# Shaping a minibinder against a YpoC family protein

The target was a YpoC family protein from Evansella: MDRRIVSVPPDFHLEPFYKAGDTAELKEDLHSIKEIWQNGHFLSDIAFIYNKNGPLFTPWDNSEEVSKLAYGLWREEGRPQLEDLFKVRNKTEARPLIIMYTAIYIQVMHWVNRQPVKSLQGVTETVSAFQYAPLNVSDRLQYIISSPNQFHAFITLNELYIESGKKWAVFLMKNK

The starting design was a 71-residue minibinder: MSEFEKWKEYQKERKKENKEFFKEALKVLKEYKKNGASKEDIEWFIDVFEPGWYSNDELFDEFLKEAKKLL

This is the structural model for those sequences.
């Protein structure tokens, strides 16, 4: 059982996800991608950097299942939770959920294209270049990242999940 | 440009993109059916399109009509 604290690589230094000096805990005993997502941002991609020569969990090699799980998690848990929080104007608890689901969205956009997230530097432009990227996704992601506690950030994120969820399904079936 | 004009521009571009996407999605779904997809698999595929999102969208209505024939 290997639980390992690593320095977050400079390529992943993008607020609100990580800043210089941050660490991430890599846990081999997590049993599902949902548990991994709930334990920190971009952990599978960071683990790949640190474990290239060892046993690797590579969700980008199982992107159909992972994209279904991500969309399902958003629709069944994230969206309802955020709706309830904004009904009572609880931006404080909404913020970390918006950040987590934005990280998941960025991951799945890469993973559907069979690649890990290698860097968050310029990531909104990287996402916009993928096949089936939503209209104006670069500006929409930049807004969410800059204002992750706002109701409009939640609305924008929901629109991205709805637009991308169907595109992930089509893209993966077409390329199977 | 007013907020209303920005909204109209966004909807126009989204409709153009959706026209090509729904056409391709239907093609992919037909191939999925030919390859042995179950009724439940087809229903799941339709469900990820969140039909309520496309209220009053004639392109989506045509997609939905054709997709349901595969059930």
């Amino acid at each position: 059982m290997d639980r390992r604290i690593v320095s977050v690589p400079p390529d992943f230094h993008l607020e609100p996800f990580y800043k210089a000096g941050d660490t991430a805990e890599l846990k081999e005993d997590l049993h599902s991608i949902k548990e991994i997502w709930q334990n920190g941002h971009f952990l599978s991609d960071i683990a790949f950097i640190y474990n290239k020569n060892g046993p690797l969990f590579t969700p980008w090699d199982n992107s159909e299942e992972v994209s279904k799980l991500a969309y399902g998690l958003w629709r069944e848990e994230g969206r309802p939770q955020l709706e309830d929080l904004f009904k009572v104007r609880n931006k404080t608890e909404a913020r970390p959920l918006i950040i987590m689901y934005t990280a998941i969205y960025i991951q799945v956009m890469h993973w559907v294209n069979r690649q890990p997230v290698k860097s968050l530097q310029g990531v909104t432009e990287t996402v916009s270049a993928f096949q089936y990227a939503p209209l104006n996704v670069s500006d929409r992601l930049q807004y969410i990242i800059s204002s992750p506690n706002q109701f409009h950030a939640f609305i924008t994120l929901n629109e991205l999940y709805i637009e991308s969820g169907k595109k992930w399904a089509v893209f993966l079936m077409k390329n199977k | 440009m007013s907020e209303f004009e920005k909204w109209k521009e966004y909807q126009k571009e989204r409709k153009k993109e959706n026209k090509e996407f729904f056409k391709e999605a239907l093609k992919v779904l037909k191939e999925y059916k030919k390859n042995g997809a179950s009724k439940e698999d087809i229903e799941w595929f339709i469900d990820v399109f969140e039909p309520g999102w496309y209220s009053n969208d004639e392109l989506f209505d045509e997609f939905l009509k054709e997709a349901k024939k595969l059930l």

The site centered on a target helix that presented a nonpolar patch, A169, V170 and M173, among the lysines K166, K167 and K174. The target's acidic E159 and E163 lay earlier along this stretch, with L135, N136 and R140 nearby, while K68, Y71 and R75 formed another flank. In the starting design, binder helix 1 brought F21, V28 and Y32 to the patch, and helix 2 supplied W44, F45, V48 and F49, followed by a loop carrying E50 and W53.

All structures were predicted, and every verdict on binding was computed from them rather than measured. Each round made one mutation in the best design so far and was compared with it.

## Helix 1 and the loop after helix 2

In round 1, V28→R was predicted to be tolerated, without gain, and valine stayed. Valine had rested against target M173 and K174, whereas arginine lay against V170, F171 and M173. Binder E24 lost its salt bridge to target K174, but binder F21 and E24 reached target F171, and binder F49 reached target V170. These gains and losses may have offset one another.

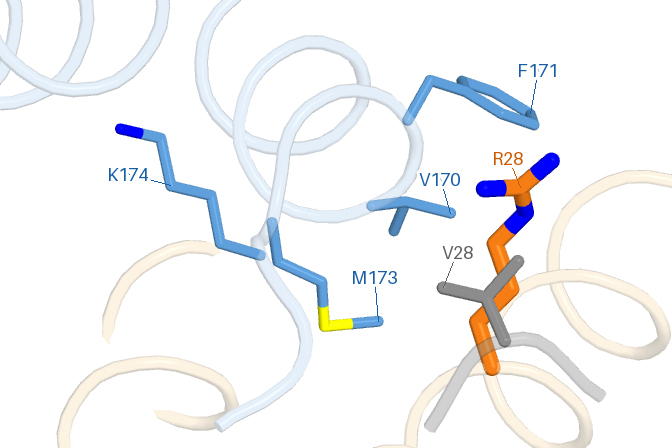
V28→R beside target V170, F171, M173 and K174, with the old side chain in gray, the new one in orange and target residues in blue. Dashes in these pictures mark polar contacts in a single prediction; the text follows the consensus of the predictions, so the two can differ.

Round 2 tried W53→Y, which ranked about the same and was not kept. Tryptophan had touched target E159 and I162, and the smaller tyrosine ring touched only I162. The contact with E159 apparently contributed little.

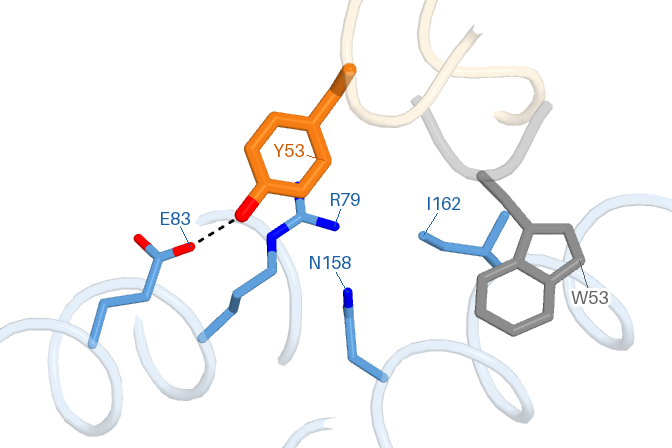
W53→Y with target R79, E83, N158 and I162, the old binder laid onto the new pose.

E50→D, in round 3, came out behind in the prediction and was dropped. Glutamate had formed a hydrogen bond with target Y71 and a salt bridge with R79, while lying against Y71 and I162. Aspartate carries the same charge on a chain one methylene shorter, so it may have lacked the reach. The variant could not be placed reliably on the target, leaving this explanation unconfirmed.

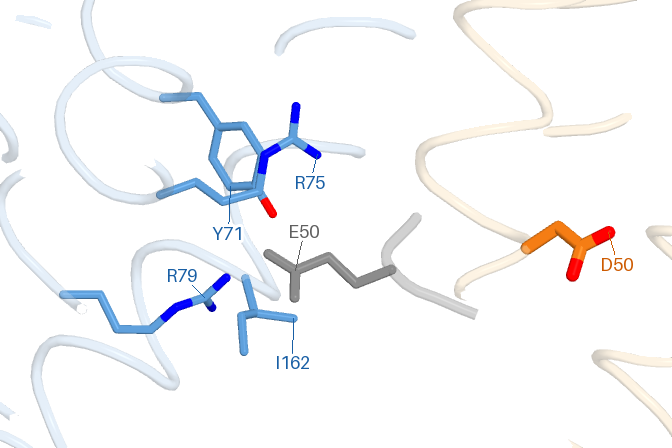
E50→D with target Y71, R75, R79 and I162, the variant laid onto the earlier design's pose.

## The surface around target K166 and V170

Round 4 introduced F21→D, which was predicted to be damaging and was discarded. Phenylalanine had covered target Y132, K166, K167 and V170; with aspartate, the binding mode was uncertain. An acid might seem a natural partner for lysines, but their long hydrocarbon stems also offer a nonpolar surface. A short, charged side chain probably covered that surface poorly and was costly to strip of water.

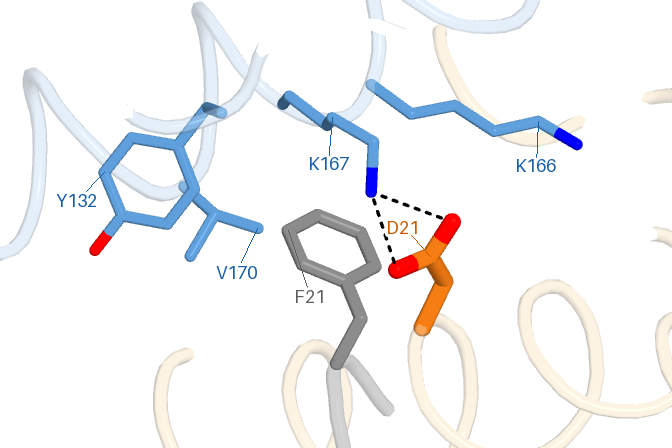
F21→D among target Y132, K166, K167 and V170.

With F49→L in round 5, predicted affinity decreased, so phenylalanine remained. Its ring had leaned on target K166, and the leucine variant gave no dependable arrangement for comparison. Since both residues are hydrophobic, the result suggested that the ring's size or flat shape mattered.

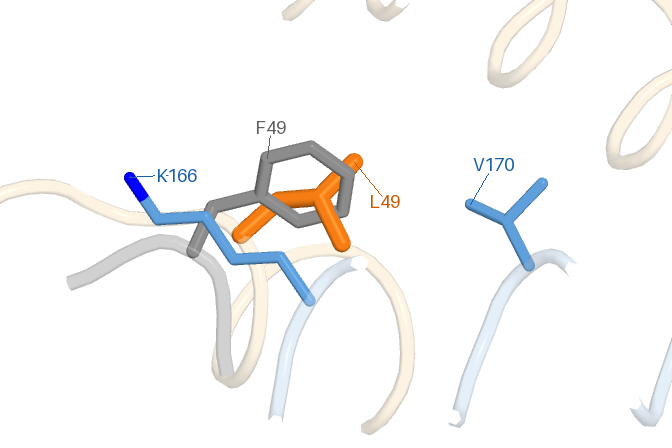
F49→L next to target K166 and V170.

In round 6, F21→L ranked better and became the best design so far. Leucine retained the contacts with target K166, K167 and V170 but gave up Y132. Elsewhere, binder F49 gained contact with target V170, while binder E50 lost its interactions with target Y71 and R79. Taken with the aspartate result, this suggested that position 21 needed nonpolar character but no ring, and that leucine may have let F49 settle more fully. It also cautioned against treating the E50 contacts as indispensable.

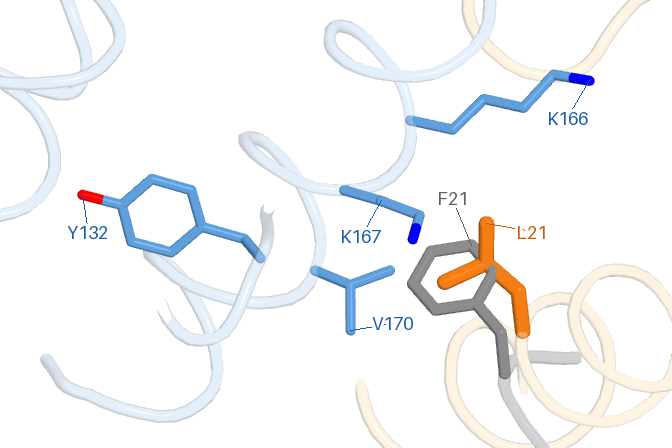
F21→L among target Y132, K166, K167 and V170.

Round 7 tested F49→K, which ranked far worse and was rejected. Phenylalanine by then lay across target K166 and V170, and the lysine variant had no trustworthy placement. The mutation probably both removed useful packing and brought a positive charge toward a lysine-rich surface.

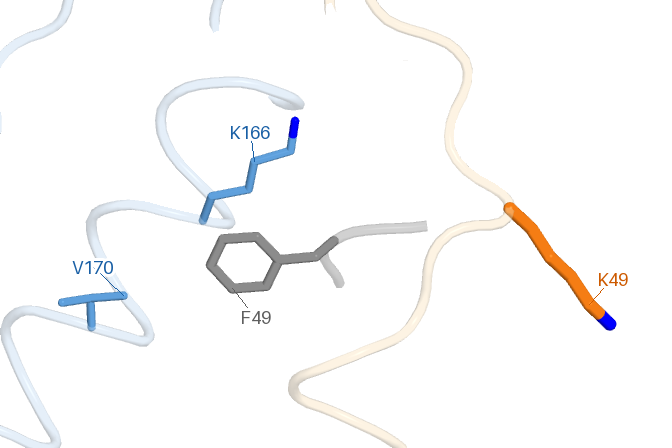
F49→K with target K166 and V170, the variant laid onto the earlier design's pose.

## The two ends of helix 1

Y10→F, in round 8, was predicted to be advantageous and was carried forward with L21. In the best design so far, tyrosine had touched target L135 and N136 and formed a hydrogen bond with R140. Phenylalanine kept the contacts with L135 and N136 and simply rested against R140. A partly buried hydroxyl must repay the cost of leaving water, and this one may not have done so, despite its hydrogen bond.

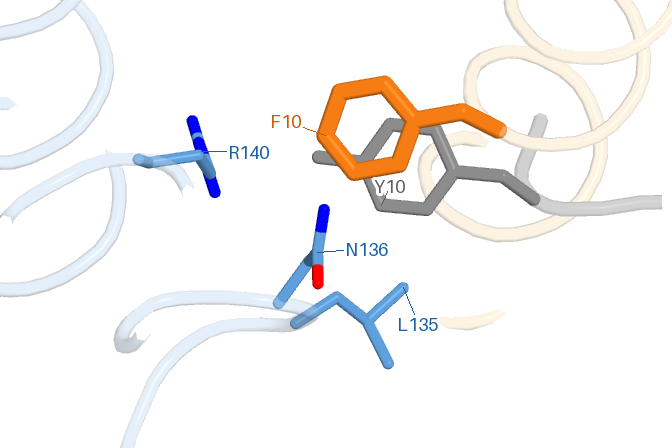
Y10→F beside target L135, N136 and R140.

Round 9 brought Y32→A, which came out ahead in the prediction and was also kept. Tyrosine had contacted target M173 and K176, with a hydrogen bond to the latter; alanine touched only M173. Binder D41 gained a salt bridge to target K176, and binder V48 gained a backbone hydrogen bond to target Y71, although binder E17 lost its packing against target K167. Removing the bulky ring may have freed K176 for a charged partner and let helix 2 sit more favorably.

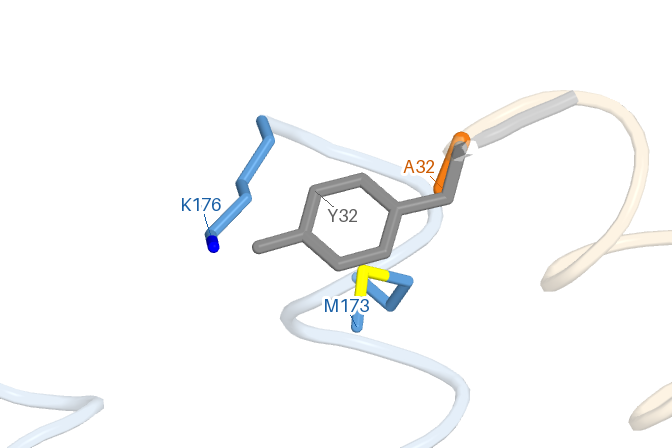
Y32→A next to target M173 and K176.

In round 10, K6→E left predicted affinity essentially unchanged and was not adopted. Neither residue made a lasting contact with the target, which probably explained why even a charge reversal mattered so little.

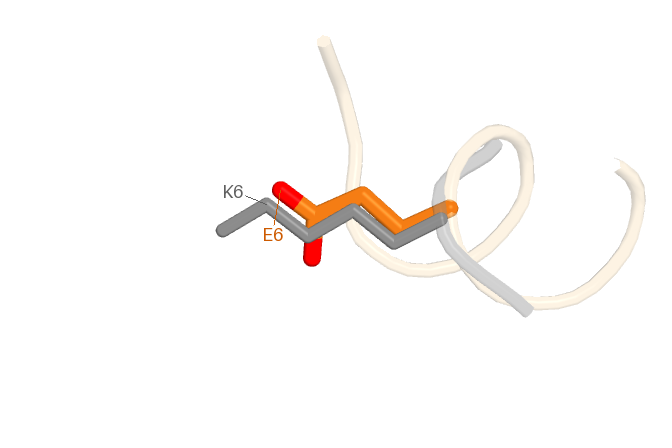
K6→E, with no target residue close enough to be drawn.

## The end of helix 2

Round 11 tried F49→Q, which was predicted to destabilize the complex greatly and was set aside. Glutamine still touched target K166 but lost V170, and binder V48 also lost contact with target K166. New contacts from binder W53 to target I155 and N158 evidently did not compensate. Because glutamine is neutral, charge repulsion alone could not explain this position's sensitivity. The leucine, lysine and glutamine results together suggested a need for a broad nonpolar ring.

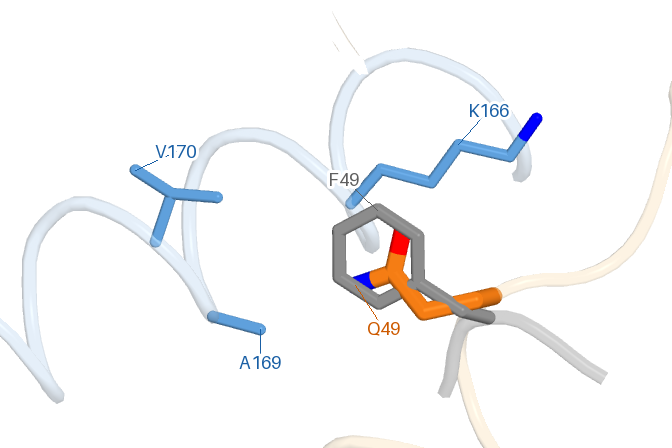
F49→Q beside target K166, A169 and V170.

## The charged stretch of helix 1

K15→R, in round 12, ranked level with the best design so far, and lysine stayed. The mutation preserved the positive charge, and neither side chain engaged the target consistently.

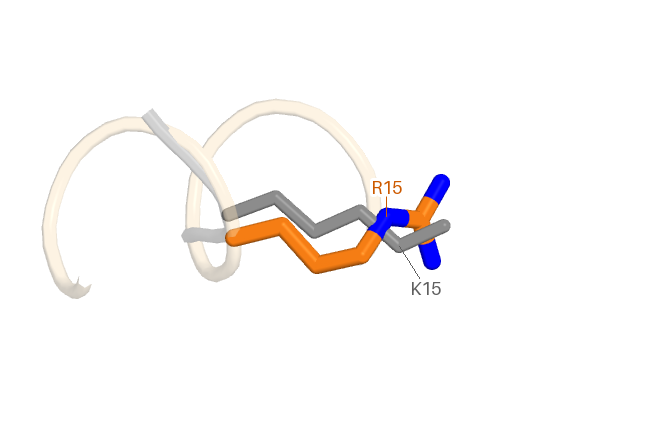
K15→R, with no target residue near enough to be shown.

Round 13 introduced E17→Q, which was predicted to be tolerated but was not retained. Glutamate had touched target L135 and formed a salt bridge with K167, while sitting near the like-charged E163. Glutamine only grazed L135 and K167, and binder E13 picked up a contact with target L135. Neutralizing the side chain removed an attraction and a repulsion together, and these may have roughly canceled.

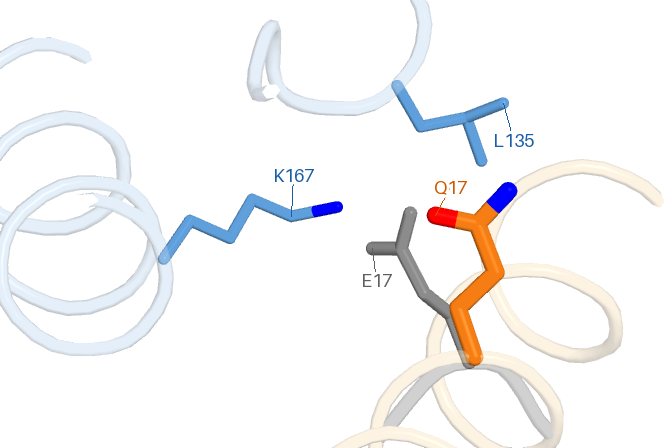
E17→Q near target L135 and K167.

With R14→Q in round 14, the ranking hardly moved, so arginine remained. It had formed salt bridges with target E159 and E163 but lay close to the positive R140. Glutamine instead made a hydrogen bond to E163 and rested on L135. Binder E17 lost contact with target L135, and binder V48 lost its hydrogen bond to target Y71. Relief from repulsion and the new contacts may have balanced these losses.

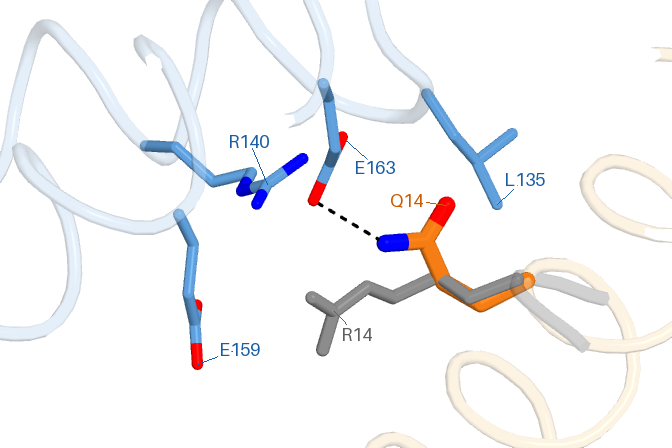
R14→Q among target L135, R140, E159 and E163.

## The loop and the face of helix 2

In round 15, W53→F came out even in the prediction and was not kept. Tryptophan no longer had a persistent target contact in this design, and phenylalanine made none either. As in round 2, the choice of aromatic ring seemed unimportant.

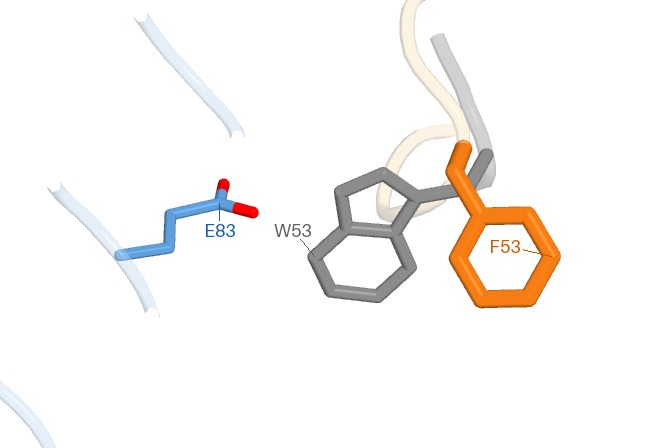
W53→F with target E83.

Round 16 tested F45→N, which ranked about the same, leaving phenylalanine in place. The ring had spanned target A169, V170 and M173, whereas asparagine reached only A169. Binder E17 gained packing against target K167, binder N18 formed a hydrogen bond with target K166, and binder W44 exchanged target A169 for Y71. Binder V48 lost its hydrogen bond to target Y71 and its contact with G165. The contacts did not clearly explain why losing so much nonpolar packing cost so little.

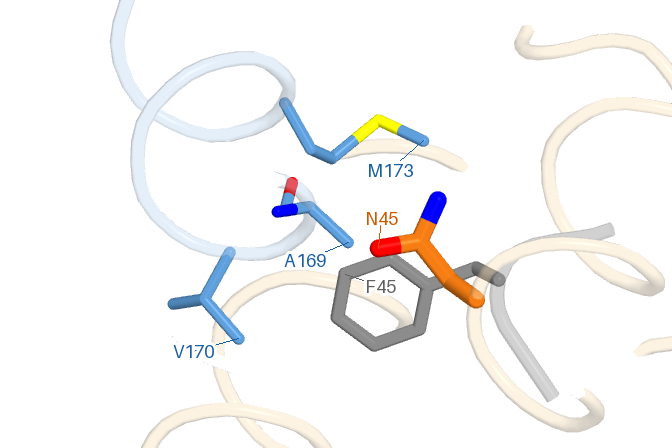
F45→N beside target A169, V170 and M173.

## The interface as a whole

The best design overall carried Y10→F + F21→L + Y32→A and ranked far better than the start in the prediction: MSEFEKWKEFQKERKKENKELFKEALKVLKEAKKNGASKEDIEWFIDVFEPGWYSNDELFDEFLKEAKKLL

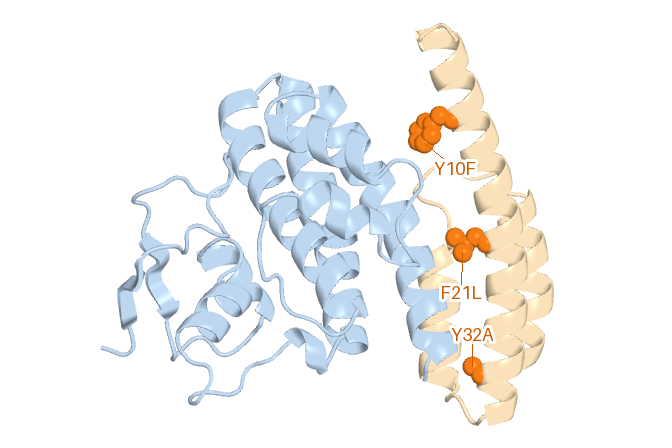
The whole final complex, with the target in pale blue, the binder in pale orange and the side chains that differ from the start as orange spheres.

The predictions favored a binder that covered target V170 and the stems of K166 and K167 with nonpolar side chains. Binder position 49 was the most demanding of those tested, preferring phenylalanine to every replacement, while position 21 did best with leucine. Toward the ends of helix 1, the predictions favored phenylalanine at position 10, against target L135, N136 and R140, and a small alanine at position 32, beside target M173.

Around these, binder W44 and V48 supplied further packing, and binder E24, D41 and D47 paired with target K174, K176 and R75, respectively, although none was tested by mutation. Binder positions 6, 14, 15, 17, 28, 45 and 53 accepted the replacements tried without predicted benefit. The choices to avoid, according to the predictions, were aspartate at binder position 21, shortening E50 to aspartate (tested only in the starting design) and, above all, a polar or charged side chain in place of F49.